# Sequential substitutions in an antibody Fv against L-rhamnose mutarotase

The target was L-rhamnose mutarotase from Bacteroidota: MHLSVQRFCKTMELRNDPSLIEAYKKAHAKGAAWPEITQGMKDVGILDMEIYLLGRKLFMIMDTVADFDHEKAMAELATKPRQGEWEAHMSQFQDSSAEATADQKWQLMERIYKMDE

The starting Fv, with heavy chain (HC) and light chain (LC) each numbered sequentially from its first residue: VH: DVQLQESGPSLVKPSQTLSLTCSVTGDSVSLYIWSWIRKFPGNRLEYMGYVAPFDITHYNPSLKSRISITRDTSKNQYYLDLNSVTTEDTATYYCANDRFDYWGQGTLVTVSA VL: DIVLTQSPATLSVTPGNSVSLSCRASQSIENYLHWYQQKSHESPRLLIKYANRLESGIPSRFSGSGSGTDFTLSINSVETEDFGMYFCQQSDSTPYTFGGGTKLEIK

Structures and outcomes alike were computed, not measured: each statement about binding is a prediction resting on a modelled interface.

1. The first candidate carried HC Y50W/A52P, both in CDR-H2. Y50 hydrogen-bonded to target D17 and packed against target L20, which A52 only approached. The pair gave a large predicted loss, and the starting design remained the current lead. Neither new residue could be placed with confidence, so there are no contacts to interpret. The bulk of tryptophan or the rigidity of proline may be at fault, but the pair does not separate them.

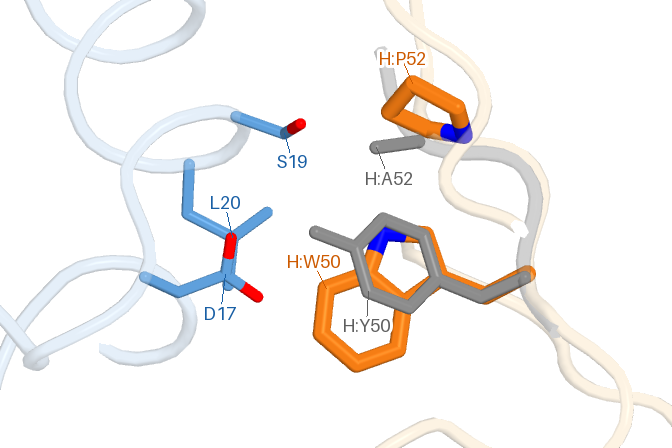
Close-up of HC Y50W/A52P laid onto the earlier design's pose, with the old side chains in gray, the new ones in orange and target residues D17, S19 and L20 in blue. The close-ups each come from a single predicted structure, whose polar contacts are dashed; the text follows the consensus of the predictions, so the two can differ.

2. HC F54L/I56V also altered CDR-H2. F54 lay against target A23, K26 and A27, while I56 packed on target S19, E22, A23 and K26. Together the substitutions were predicted to be severely damaging, and the lead did not change. L54 kept only K26, and V56 only S19 and A23. Both new side chains are smaller, which probably left less hydrophobic surface against this helix.

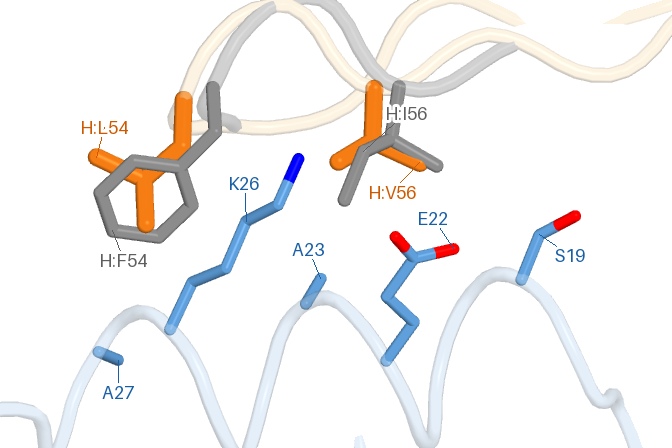
Close-up of HC F54L/I56V with target residues S19, E22, A23, K26 and A27.

3. The next candidate joined HC Y32S in CDR-H1 to LC D92E in CDR-L3. HC Y32 packed on target H89 and Q92; LC D92 came only marginally near target N16. Predicted binding was improved, and both substitutions were carried forward. S32 hydrogen-bonded to Q92, and the backbone of E92 to N16. HC L31 now packed on H89, and LC N31 and Y32 gained hydrogen bonds to target S97. The added polar contacts may account for the gain, but it cannot be assigned to either substitution.

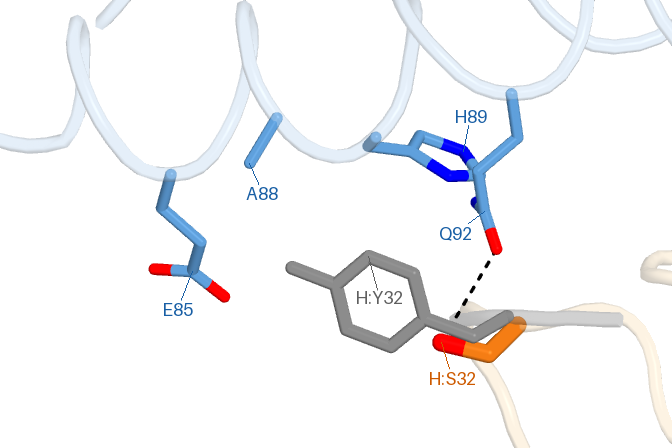
Close-up of HC Y32S with target residues E85, A88, H89 and Q92.

4. HC F54N was tested alone, replacing the aromatic ring that packed on target A23, K26 and A27. A large predicted loss followed, and the substitution was dropped. N54 made no steady contact with the target, and the modelled pose shifted. HC L31 lost its contacts with target W34 and H89, while HC R99 gained a salt bridge with target D95 that did not compensate. A small, polar amide is probably a poor substitute for phenylalanine here.

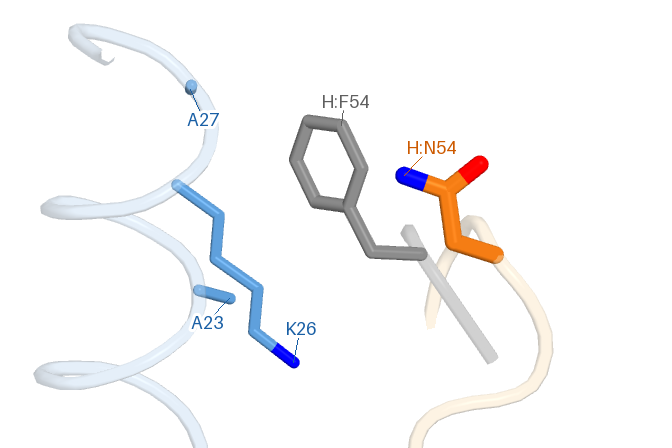
Close-up of HC F54N with target residues A23, K26 and A27.

5. HC I33P/Y50N combined CDR-H1 and CDR-H2. I33 packed on target L20 and made a backbone hydrogen bond to target Q92; Y50 hydrogen-bonded to target D17 and packed on D17 and L20. The pair was predicted to weaken binding greatly, so the current lead stood. P33 kept L20 but lost the backbone bond. N50 hydrogen-bonded to D17 and S19 without packing on L20, and HC L31 again lost W34 and H89. The likely cost lies in the missing backbone bond, the missing aromatic surface, or both.

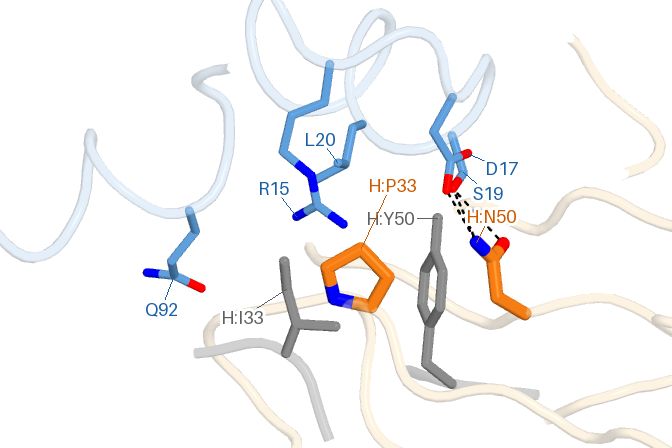
Close-up of HC I33P/Y50N with target residues R15, D17, S19, L20 and Q92.

6. HC T57E was paired with LC Y50D. HC T57 sat at the margin of the interface near target S19, whereas LC Y50, in CDR-L2, packed on target S96 and S97. Predicted binding was reduced, and neither substitution was kept. E57 remained marginal, and D50 had no steady target contact. LC N31 and Y32 also lost their contacts with S97. Replacing a broad aromatic ring with a short acid may have loosened this edge, though the HC change cannot be excluded.

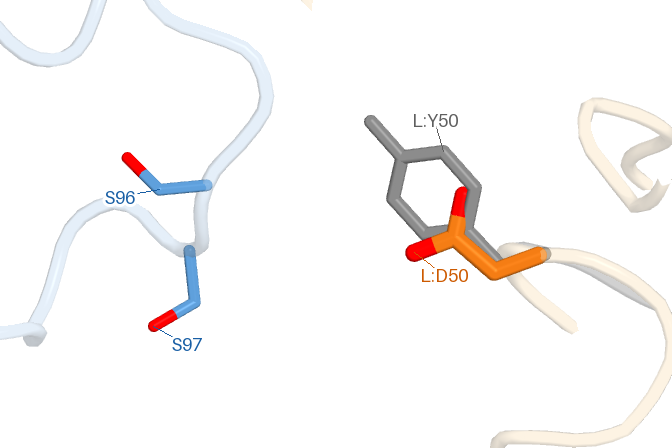
Close-up of LC Y50D with target residues S96 and S97.

7. LC T94P was a single substitution in CDR-L3, where T94 barely reached target D17. It was predicted to be advantageous and became part of the current lead. P94 packed on D17, and HC Y50 gained packing on target S19. Some contacts were lost: HC F54 with A23, LC R53 with E99, and the hydrogen bond from LC Y96 to R15. Proline's nonpolar ring perhaps fills this spot better than threonine.

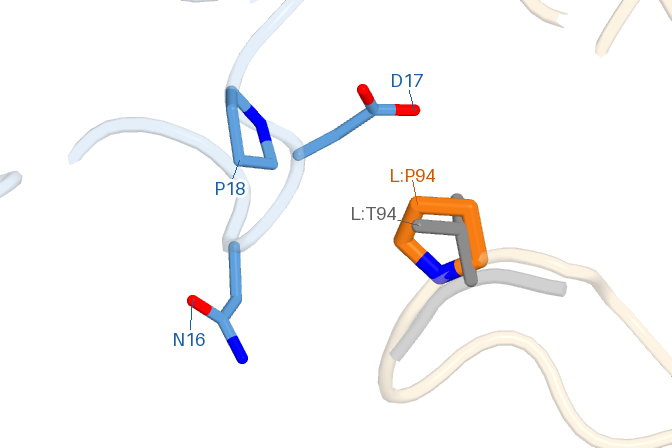
Close-up of LC T94P with target residues N16, D17 and P18.

8. HC Y50R/LC Y32R introduced two arginines. HC Y50 hydrogen-bonded to target D17 and packed on D17, S19 and L20; LC Y32 hydrogen-bonded to and packed on target D95. A predicted loss resulted, and the lead was retained. R50 formed a salt bridge with D17 and a hydrogen bond to S19, and R32 a salt bridge with D95. However, R50 lay close to target R15, and R32 close to target R56. Repulsion between like charges may have outweighed the new salt bridges.

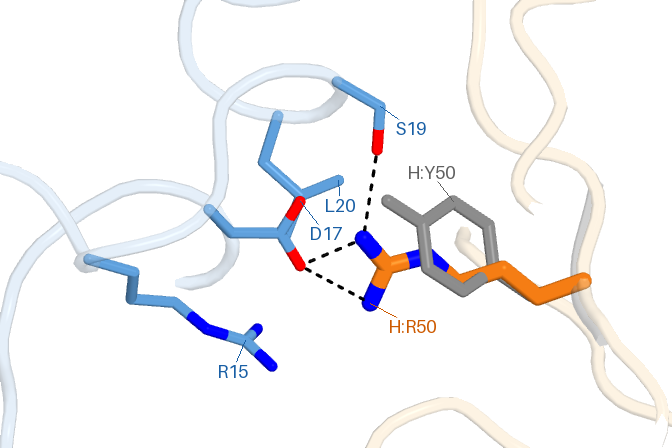
Close-up of HC Y50R with target residues R15, D17, S19 and L20.

9. HC I33V trimmed the side chain that packed on target L20, at a position whose backbone hydrogen-bonded to target Q92. Predicted binding was essentially unchanged; the substitution was tolerated but not carried forward. V33 kept both contacts and also packed on Q92. Valine is nearly as hydrophobic as isoleucine and only slightly smaller, which is consistent with the result.

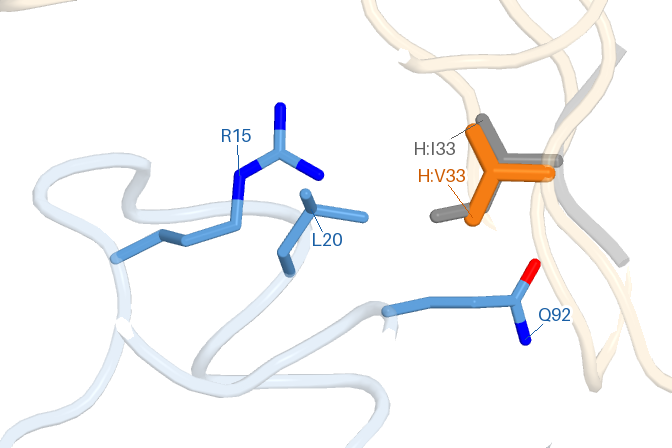
Close-up of HC I33V with target residues R15, L20 and Q92.

10. HC L31K changed a CDR-H1 residue that packed on target W34 and H89 and made backbone hydrogen bonds to H89 and Q92. The candidate was predicted to weaken binding and was set aside. K31 kept the backbone bonds and gained a salt bridge with target E85, but it lay near target R82 and no longer packed on W34 or H89. The lost hydrophobic contact probably cost more than the salt bridge returned.

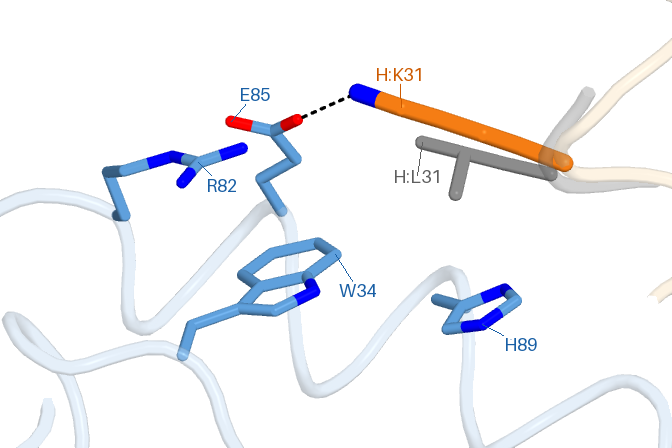
Close-up of HC L31K with target residues W34, R82, E85 and H89.

11. HC S32L/I56L placed leucine at two positions. S32 hydrogen-bonded to target Q92, and I56 packed on target S19, E22, A23 and K26. The outcome was a predicted loss, leaving the lead as it was. L32 packed on Q92 instead of hydrogen-bonding to it, and L56 lost S19 but kept the rest. Since HC L31, I33 and F54 each gained a contact, the contacts do not clearly explain the result.

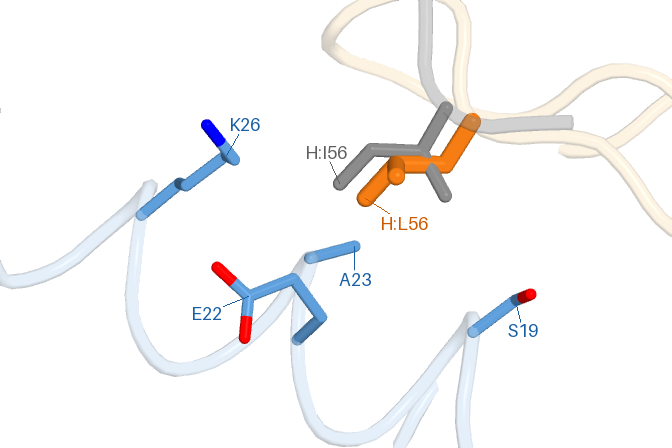
Close-up of HC I56L with target residues S19, E22, A23 and K26.

12. HC Y50E replaced the tyrosine that hydrogen-bonded to target D17 and packed on D17, S19 and L20. The substitution was predicted to be highly damaging and was rejected. E50 had no reliable modelled position, so its contacts are unknown. A negative side chain facing the negative D17 is a plausible cause.

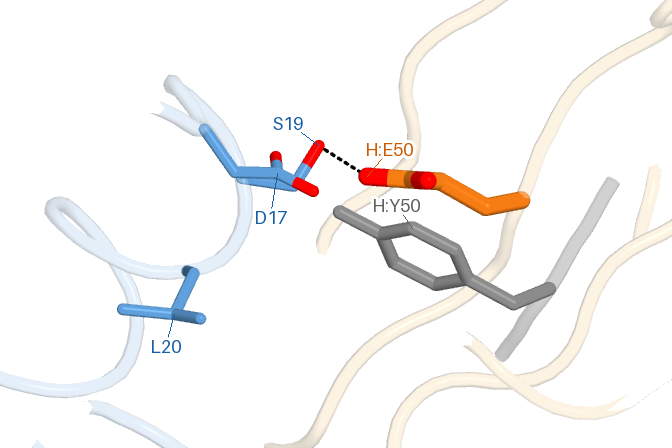
Close-up of HC Y50E with target residues D17, S19 and L20.

13. HC L31Y was combined with LC Y50R. HC L31 packed on target W34 and H89, with backbone hydrogen bonds to H89 and Q92; LC Y50 packed on target S97. Predicted binding was reduced, and the pair was not adopted. Y31 preserved every one of those contacts. LC R50 exchanged S97 for a salt bridge with target D95, and HC P53 lost its packing on H89. These modest changes only partly account for the loss.

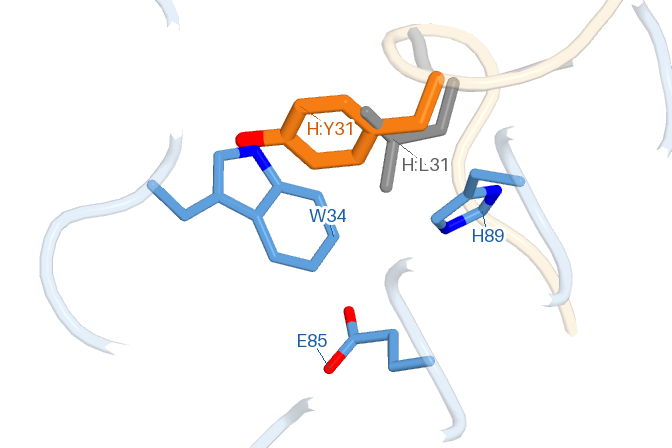
Close-up of HC L31Y with target residues W34, E85 and H89.

14. HC I56H replaced the isoleucine that packed on target S19, E22, A23 and K26. It brought a large predicted loss, and isoleucine was retained. H56 touched only E22 and A23, and HC Y50 lost its packing on S19, despite small gains elsewhere. The more polar imidazole is probably less suited to this largely hydrophobic packing role.

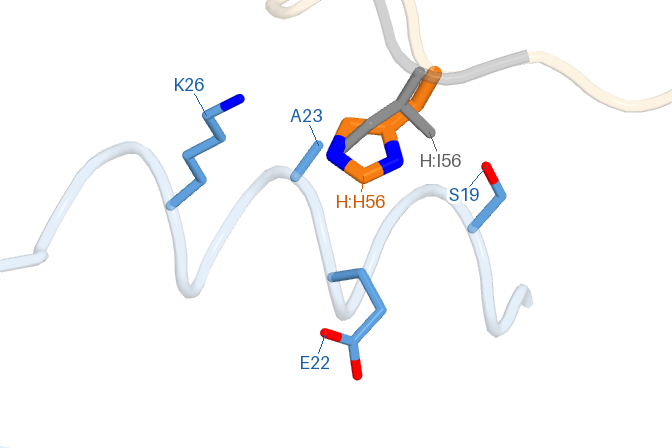
Close-up of HC I56H with target residues S19, E22, A23 and K26.

15. HC I56R was joined to LC E92Q. HC I56 made the same four target contacts as before, and LC E92 hydrogen-bonded to target N16. The candidate was predicted to bind far more weakly, so the lead persisted. R56 kept S19, E22 and A23 but not K26, and Q92 only approached N16. A positive charge beside lysine may be unfavorable, though the LC change could also have contributed.

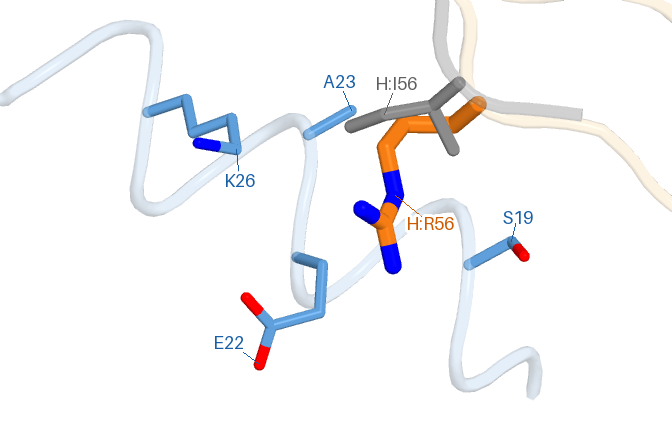
Close-up of HC I56R with target residues S19, E22, A23 and K26.

16. HC S32M/I33T changed adjacent CDR-H1 residues. S32 hydrogen-bonded to target Q92; I33 packed on target L20 and made a backbone hydrogen bond to Q92. The pair was predicted to strengthen binding, and both substitutions entered the lead. M32 packed on target A88 and Q92. T33 gave up L20 but kept the backbone bond and added a side-chain hydrogen bond to Q92. HC L31, P53 and F54 also gained contacts with E85, Q92 and A23, respectively. Fuller engagement of Q92 may underlie the gain, which the two substitutions share.

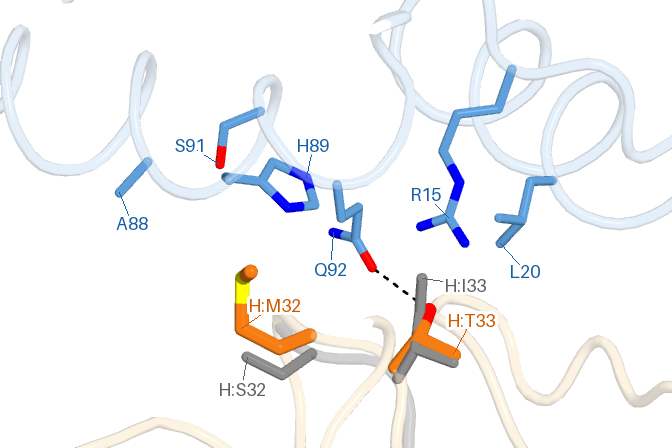
Close-up of HC S32M/I33T with target residues L20, A88, H89, Q92, R15 and S91.

The overall best design therefore carried HC Y32M/I33T and LC D92E/T94P, with a large predicted gain over the starting Fv: VH: DVQLQESGPSLVKPSQTLSLTCSVTGDSVSLMTWSWIRKFPGNRLEYMGYVAPFDITHYNPSLKSRISITRDTSKNQYYLDLNSVTTEDTATYYCANDRFDYWGQGTLVTVSA VL: DIVLTQSPATLSVTPGNSVSLSCRASQSIENYLHWYQQKSHESPRLLIKYANRLESGIPSRFSGSGSGTDFTLSINSVETEDFGMYFCQQSESPPYTFGGGTKLEIK

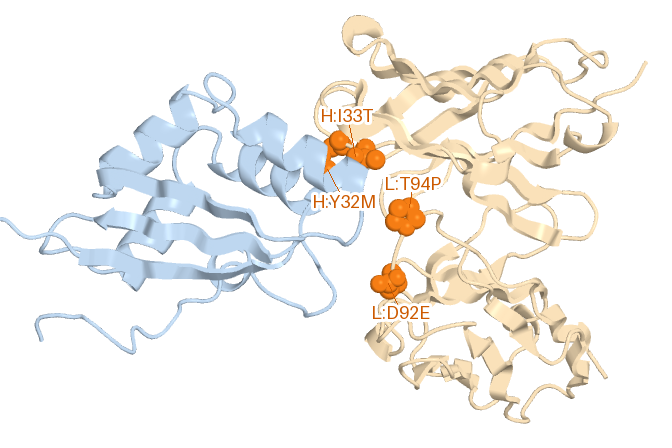
The whole final complex, with the target in pale blue, the binder in pale orange and the side chains that differ from the start as orange spheres.

What this target wants from a binder, as far as the predictions show, is above all a hydrophobic CDR-H2. They favor phenylalanine at HC 54, against A23, K26 and A27, and isoleucine at HC 56, against S19, E22, A23 and K26. Asparagine at 54 and histidine at 56 were each strongly unfavorable alone; the other replacements there also lost, but in combinations. At HC 50, tyrosine is favored for joining a hydrogen bond to D17 with packing on L20. Glutamate failed there alone, and tryptophan, asparagine and arginine failed in pairs, so acids are best avoided and the others treated with caution.

In CDR-H1, leucine is favored at HC 31 beside W34 and H89; lysine lost alone, and tyrosine only in a pair. HC 33 accepted valine and, within a favorable pair, threonine, so keeping its backbone hydrogen bond to Q92 appears to matter more than bulk. HC 32 has no simple rule: serine and methionine appeared in gains and leucine in a loss, always with a partner. On the light chain, proline at 94, against D17, has the clearest support. Glutamate at 92, near N16, and tyrosines at 32 and 50, near D95 to S97, are favored more tentatively, because every test there was paired. Across the interface, a new salt bridge did not make up for lost packing or for a like charge nearby.